# Reading a minibinder interface with a Schistocerca cyclo-ligase-like protein

A histidine in a loop of the target, touched by two of the binder's helices, was the landmark of this site. Its ring can both form hydrogen bonds and rest against nonpolar side chains. The target was the 5-formyltetrahydrofolate cyclo-ligase-like protein from Schistocerca, and its partner was a 75-residue minibinder.

Target sequence: MTATLKAAKNAVRRQMKSVIGALTTEEKLRQSQIVTNMQLLQRPEYKRSRRVAAYVSKADEVGTEQLIRGIIESGRACFIPRYWERESRMEMLRLRSVEELSALPSTAWGISQPSGDDAESRENALLTGGLDLIVVPGRAFTADGGRLGRGGGYYDVYLGRLRPEAGYSGPQPFTVGLAFRQQVLPHLPLDKADVPLHLVLCPPPEAGNT

Starting binder: MTPEERRGSEARLERLKDRLRALMKANPGASIDQKQAAAKDFAKEEHAKAGIVLNNVTANVIFLVVMLEIERDEQ

This is the structural model for those sequences.
């Protein structure tokens, strides 16, 4: 085994893919409801937020469909990621209704997002007032805010753009990761390019498991 | 995670690094597989002292972190 950071990260990603893949759909739903309904929605950081970005979940992520519905139905402005392949570019674009969510096209990689032309016409969160809260996906997390993503660097780059050093003068969003219990580990192979989150939410441990 | 739990976790990681370094110094020809097996055993032993049952997935990740940090320390 090579001890390079990249190799270590990829090994963790492979193990997490296997661990998450072994969870039943029912168990993923159960854990997703705990993390979203019972935890995130009860946080003061959520309750006071008005402009919220949330990822559109894949089957191997904490589910966000009900969270997104709740954001929109509460009158909050909801933004979802649109990914470009070049330069790890991601933008948070306005989603105005739950019906839009089910109508989004899927990429060849299974990501639901606005098409290129649609994306250019949508409200961009950073151009219209910034974000109060960003709900961040990941492959693995630590309880103190460490996050390992899918490898594209999209969220690390995006969060870097929100720093004053990058010329950003808008509000500093609260960042929260949503994790299945199995995705929270005591340590991860990370370095300074890996931007920590303010909060990681996961279900409490089951008896006899850590 | 409480600050006490964090300190305990960090202390266990440092002890694992020391134990693996000592094994590597005593066995300069040890294969990567031998290092991995020893590190996983060390990790399970250290966590058991704190009443923590460590599953194989977590033990594997801890090995990866330990090796990465040892390599960084040697550069």
């Amino acid at each position: 085994m090579t001890a390079t950071l990249k190799a270590a990260k990829n090994a963790v990603r492979r193990q997490m893919k296997s661990v998450i893949g072994a969870l039943t759909t029912e168990e993923k739903l159960r854990q997703s409801q705990i993390v979203t309904n019972m935890q995130l929605l009860q946080r003061p950081e959520y309750k006071r937020s008005r402009r919220v970005a949330a990822y559109v979940s894949k089957a191997d992520e904490v589910g966000t469909e009900q969270l997104i519905r709740g954001i929109i139905e509460s009158g909050r402005a909801c933004f979802i990621p649109r990914y470009w392949e070049r330069e790890s570019r991601m933008e948070m674009l306005r989603l105005r209704s739950v019906e839009e969510l089910s109508a989004l096209p899927s990429t060849a990689w299974g990501i639901s997002q606005p098409s290129g032309d649609d994306a250019e016409s949508r409200e961009n969160a950073l151009l219209t007032g910034g974000l109060d809260l960003i709900v961040v996906p990941g492959r693995a997390f630590t309880a103190d805010g460490g996050r390992l993503g899918r490898g594209g660097g999209y969220y690390d780059v995006y969060l870097g753009r929100l720093r004053p050093e990058a010329g950003y003068s808008g509000p500093q969003p609260f960042t929260v990761g949503l994790a299945f219990r199995q995705q929270v580990l005591p340590h991860l192979p990370l370095d300074k390019a890996d931007v920590p989150l303010h909060l990681v939410l996961c279900p409490p441990p089951e008896a006899g498991n850590t | 995670m409480t600050p006490e739990e964090r300190r305990g976790s960090e202390a266990r990681l440092e002890r694992l690094k020391d134990r693996l370094r000592a094994l590597m110094k005593a066995n300069p020809g040890a294969s990567i597989d031998q290092k991995q097996a020893a590190a996983k055993d060390f990790a399970k032993e250290e966590h058991a002292k704190a009443g923590i049952v460590l599953n194989n997935v977590t033990a594997n990740v801890i090995f990866l972190v330990v090796m990465l940090e040892i390599e960084r320390d040697e550069q």

All structures and binding effects described here were computed, and none has been tested by experiment.

At the start, binder helix 3 lay across the target's N-terminal helix and its L185–P189 loop, while binder helix 1 also reached that loop's histidine, H187. Each candidate was made from the best design so far, called the reference, and compared with it.

## Around the histidine loop

The binder carrying V65K was predicted to fall far short of the reference. V65, on helix 3, had nestled against target H187, L188 and P189, whereas the lysine variant could not be placed reliably on the target. A long, charged side chain probably suited this largely nonpolar patch poorly.

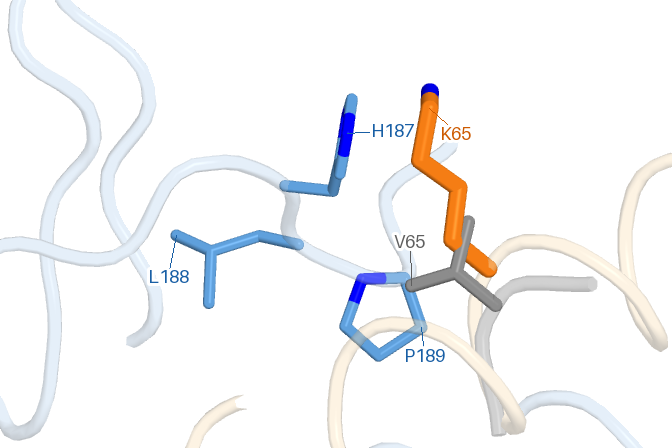
V65K beside target H187, L188 and P189, with the old side chain gray, the new one orange and target residues blue. Each close-up shows one of several predicted models, with close polar atoms joined by dashes; the text follows the consensus of the predictions, so the two can differ.

With I62L in place, the target was engaged better in the model, and this candidate became the reference. The contact made by this helix 3 position shifted from target P186 to H187, and binder I52 lost its contact with target T210. Leucine branches farther from the backbone than isoleucine, which may have fitted the histidine ring better.

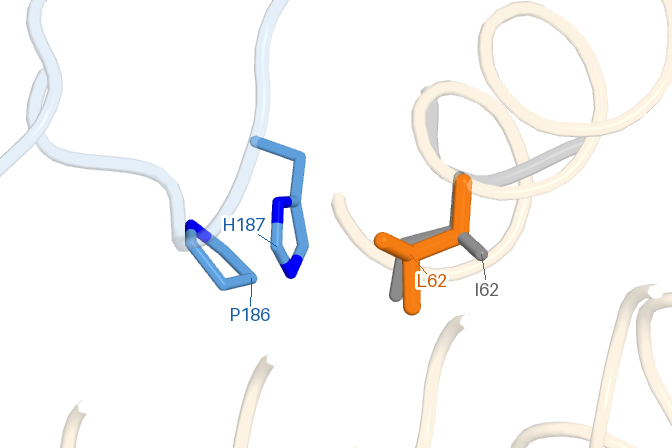
I62L with target P186 and H187.

For L13F, predicted binding went down. Both side chains reached target H187 from helix 1, but with phenylalanine, binder S9 lost both its hydrogen bonds to that histidine. The bulkier ring plausibly disturbed the neighboring polar contacts.

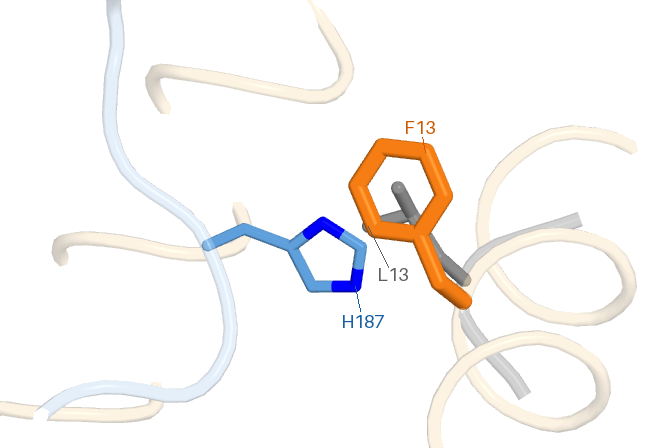
L13F with target H187.

## Helix 2 and the approach to helix 3

Introducing Q36R increased predicted affinity, and the substitution was carried forward. Neither residue at this helix 2 position made a lasting target contact. Elsewhere, binder I52 regained target T210, binder V53 gained a backbone hydrogen bond to it, and binder E71 met target M1. The benefit was presumably indirect, though the contacts did not reveal its cause.

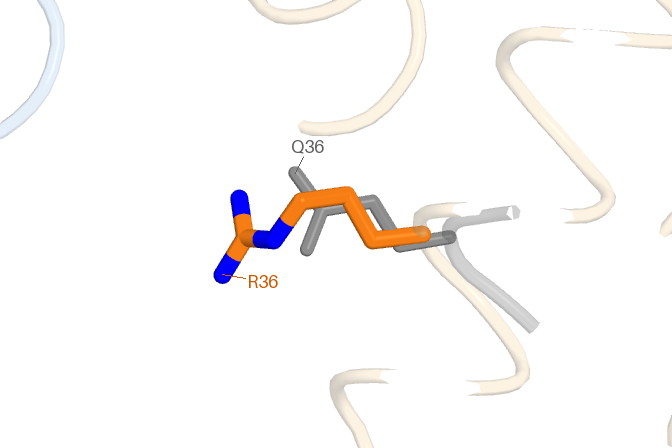
Q36R, with no target residue near enough to draw.

T58L was strongly unfavorable for modelled binding. Early in helix 3, leucine lay against target P186 as threonine had. Binder E71 traded target M1 for T4, and binder R72 gained a hydrogen bond to the backbone of target L190. However, binder S9 lost its backbone hydrogen bond to target H187, and binder I52 left target T210. Leucine's broad, forked end may have shifted how the binder sat.

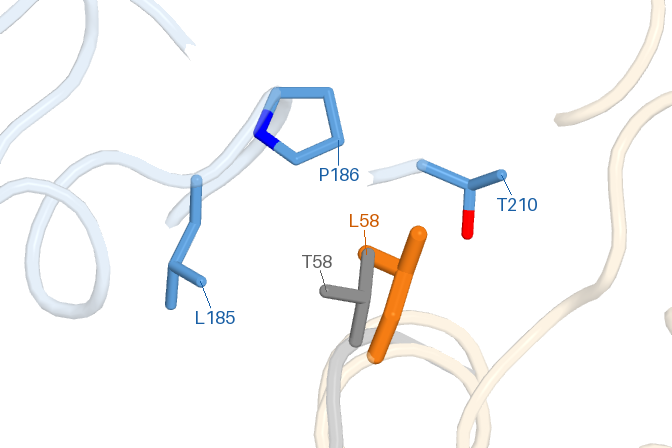
T58L with target L185, P186 and T210.

The N55L candidate was predicted to underperform the reference by a wide margin. N55, in the loop before helix 3, had only grazed target N209 and T210, yet leucine left no dependable binding arrangement. Such faint contacts hardly explained the loss. Asparagine often stabilizes turns and helix starts, so its role may have been structural.

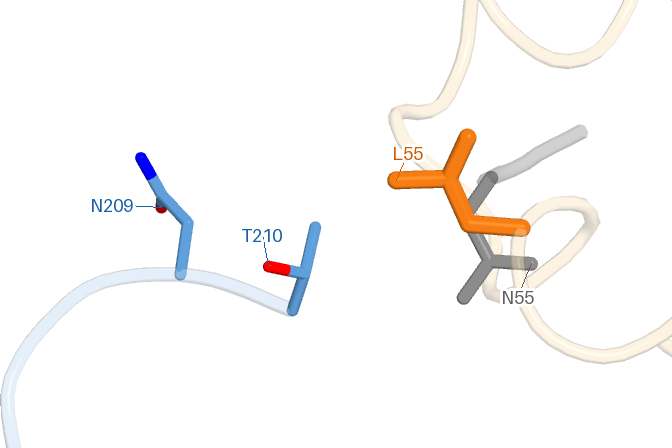
N55L with target N209 and T210.

With T58M in place, the target was engaged about as well as by the reference, according to the model. Methionine kept the contact with target P186, although binder I52 and V53 lost target T210 and binder V57 lost target Q15. Neither added size nor loss of threonine's hydroxyl alone could therefore explain T58L. Flexible, unbranched methionine perhaps adapted where leucine could not.

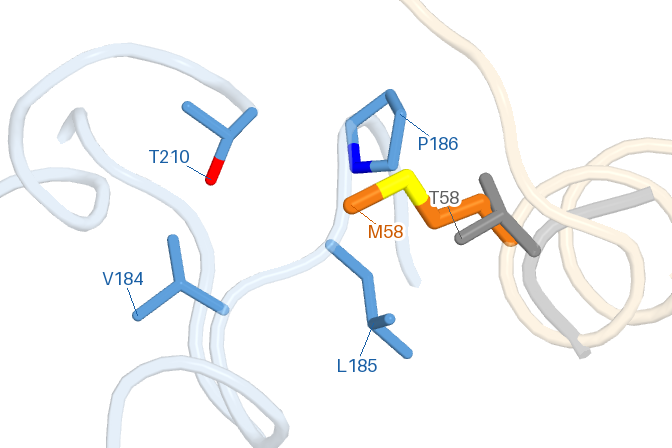
T58M with target V184, L185, P186 and T210.

## Along the face of helix 3

For V65A, computed binding dropped steeply. Valine's contacts with target H187, L188 and P189 gave way to a complex that could not be modelled with confidence. Taken with V65K, this suggested that the position needed both nonpolar character and enough bulk to fill the space.

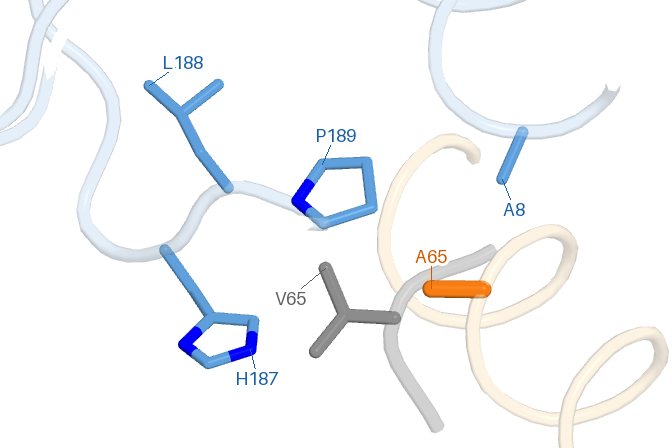
V65A with target A8, H187, L188 and P189.

Introducing L68V greatly increased predicted affinity, making this the new reference. Valine retained target T4 and L5 but gave up P189. Binder L64 gained contact with target A8, while binder E71 left target M1 to touch T4 and hydrogen-bond to T2. The shorter side chain may have let helix 3 settle more snugly against the target's N-terminal helix.

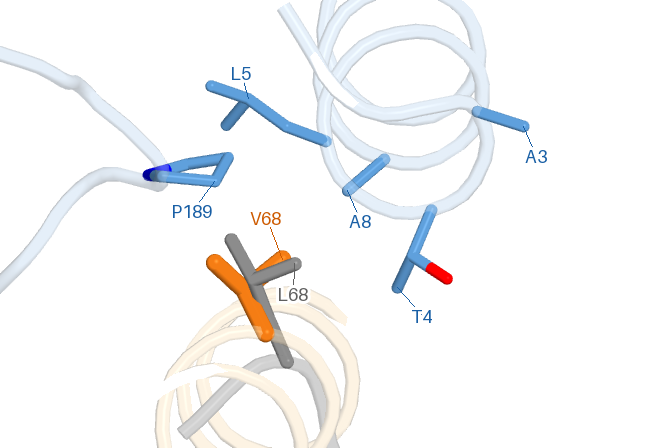
L68V with target A3, T4, L5, A8 and P189.

V57N was roughly neutral for predicted binding and was not kept. Valine had touched target Q15 and V19. Asparagine lost V19 but stayed against Q15, with an added backbone hydrogen bond there, so the loss and gain may have balanced.

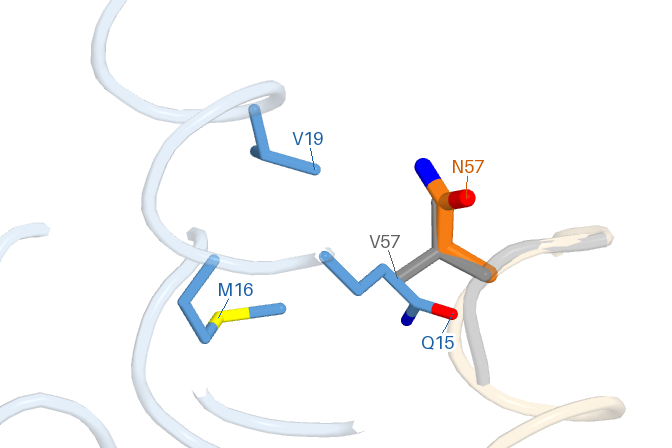
V57N with target Q15, M16 and V19.

## The rim of the interface

The binder carrying H47Y was expected to roughly match the reference, which stayed in place. Histidine at this helix 2 position had no persistent target contact, whereas tyrosine reached target P186. Binder R6 also gained packing and a salt bridge with target D144. Additional contacts thus did not guarantee a better prediction.

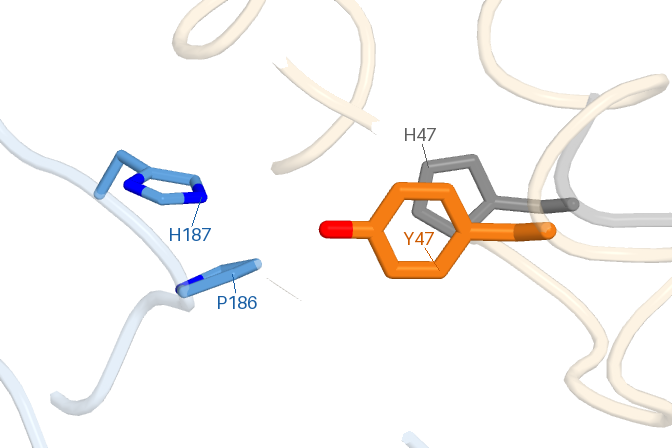
H47Y with target P186 and H187.

With I70L in place, modelled binding was about as good as the reference's. Although on helix 3, neither side chain held a contact with the target, consistent with a conservative swap away from the binding face.

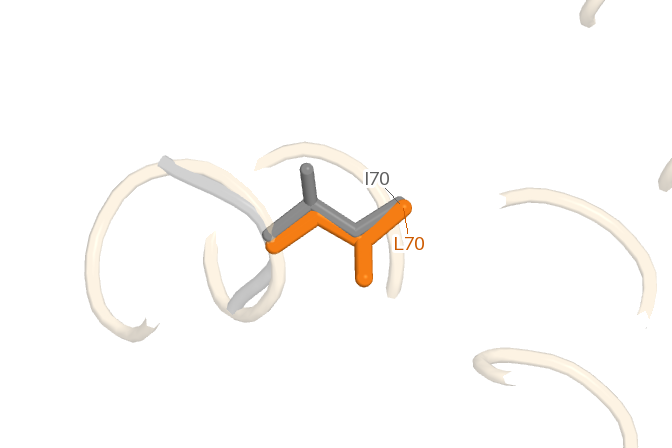
I70L, with no target residue near enough to draw.

For V57I, predicted binding stayed put. Isoleucine preserved valine's contacts with target Q15 and V19 and added a backbone hydrogen bond to Q15. Since asparagine had fared similarly, this position appeared tolerant of both polar and nonpolar residues.

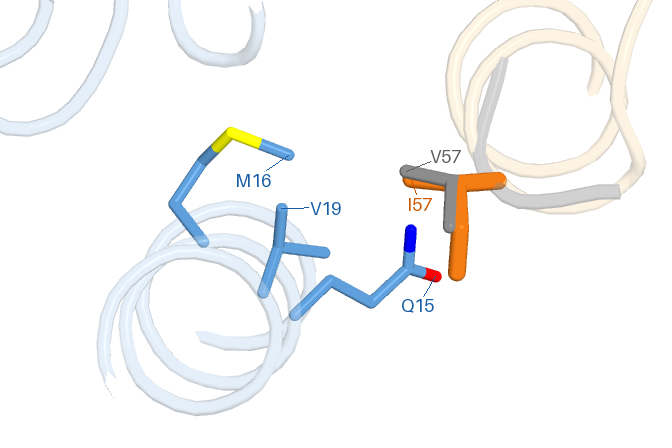
V57I with target Q15, M16 and V19.

## Helix 1 beside the histidine

Introducing P3E left predicted affinity essentially unchanged. Neither proline nor glutamate, near the start of helix 1, engaged the target steadily, so the new charge apparently had no partner there.

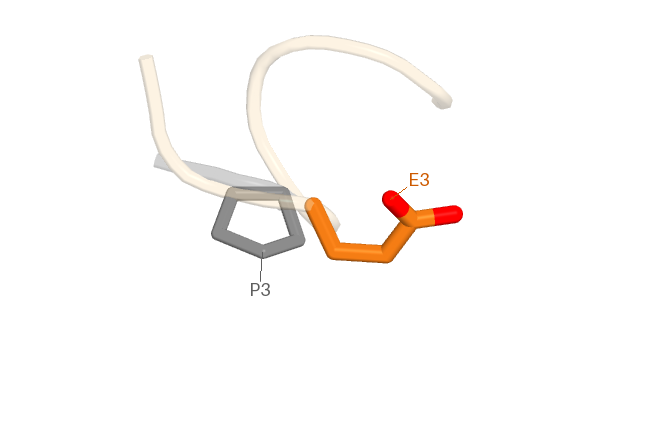
P3E, with no target residue near enough to draw.

E10D was neutral for computed binding. Glutamate and the shorter aspartate each only brushed target H187, which probably left little to gain or lose.

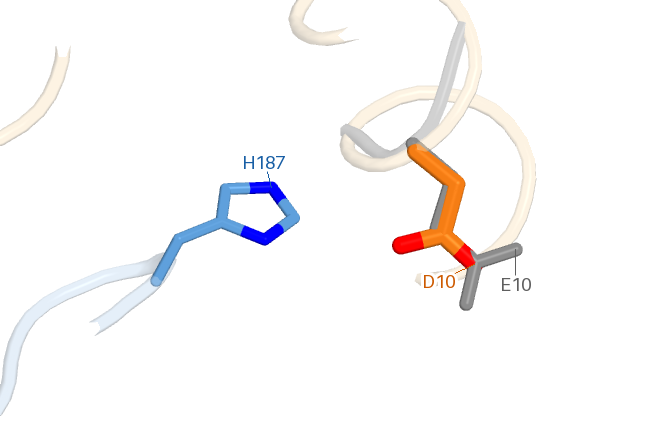
E10D with target H187.

The S9R candidate was predicted to perform on a par with the reference. Arginine kept the backbone hydrogen bond to target H187 and replaced serine's other hydrogen bond with packing against target P186 and H187. Its long side chain may have compensated for the missing hydroxyl.

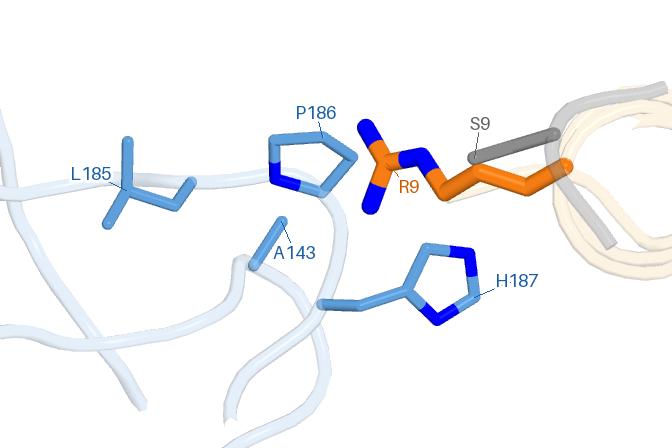
S9R with target A143, L185, P186 and H187.

With E10R in place, predicted engagement of the target remained near that of the reference. Arginine, like glutamate, made only glancing contact with target H187, suggesting that charge mattered little here.

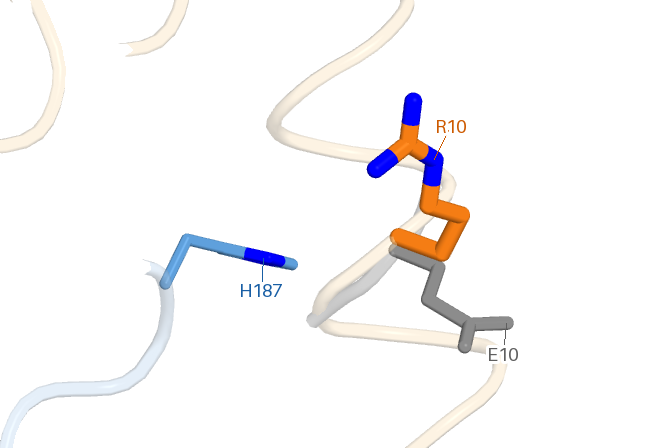
E10R with target H187.

## The interface as a whole

The best design in the series carried Q36R/I62L/L68V. It was predicted to bind far better than the start, and its interface was modelled with confidence.

Final binder: MTPEERRGSEARLERLKDRLRALMKANPGASIDQKRAAAKDFAKEEHAKAGIVLNNVTANVLFLVVMVEIERDEQ

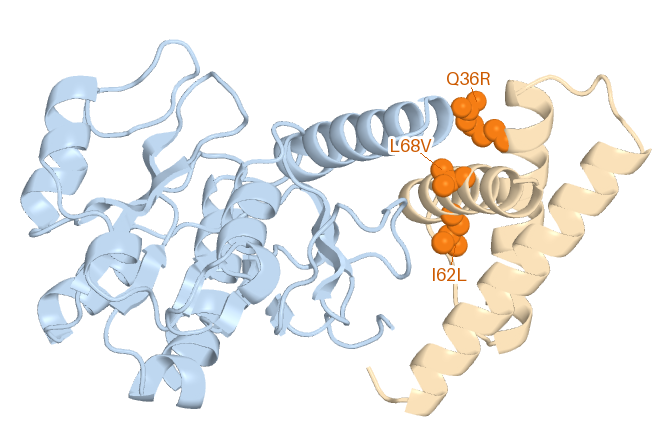
The final complex, with the target pale blue, the binder pale orange and the Q36R/I62L/L68V side chains as orange spheres.

The predictions favored a closely fitted, nonpolar face on binder helix 3. Against the target's histidine loop, that meant leucine at binder position 62 and valine at 65, avoiding lysine or alanine at the latter. Against the target's N-terminal helix, it meant valine rather than leucine at 68. Binder V61 and L64 completed this face, and binder N60, E71 and R72 added hydrogen bonds, though none of these was varied.

Around that core, the models favored keeping binder N55 and threonine or methionine at 58, avoiding leucine at both, and they preferred arginine to glutamine at 36. Binder positions 3, 10, 47, 57 and 70 tolerated the substitutions tried. On helix 1, the predictions favored leucine over phenylalanine at 13 and accepted serine or arginine at 9, both of which preserved the backbone hydrogen bond to target H187.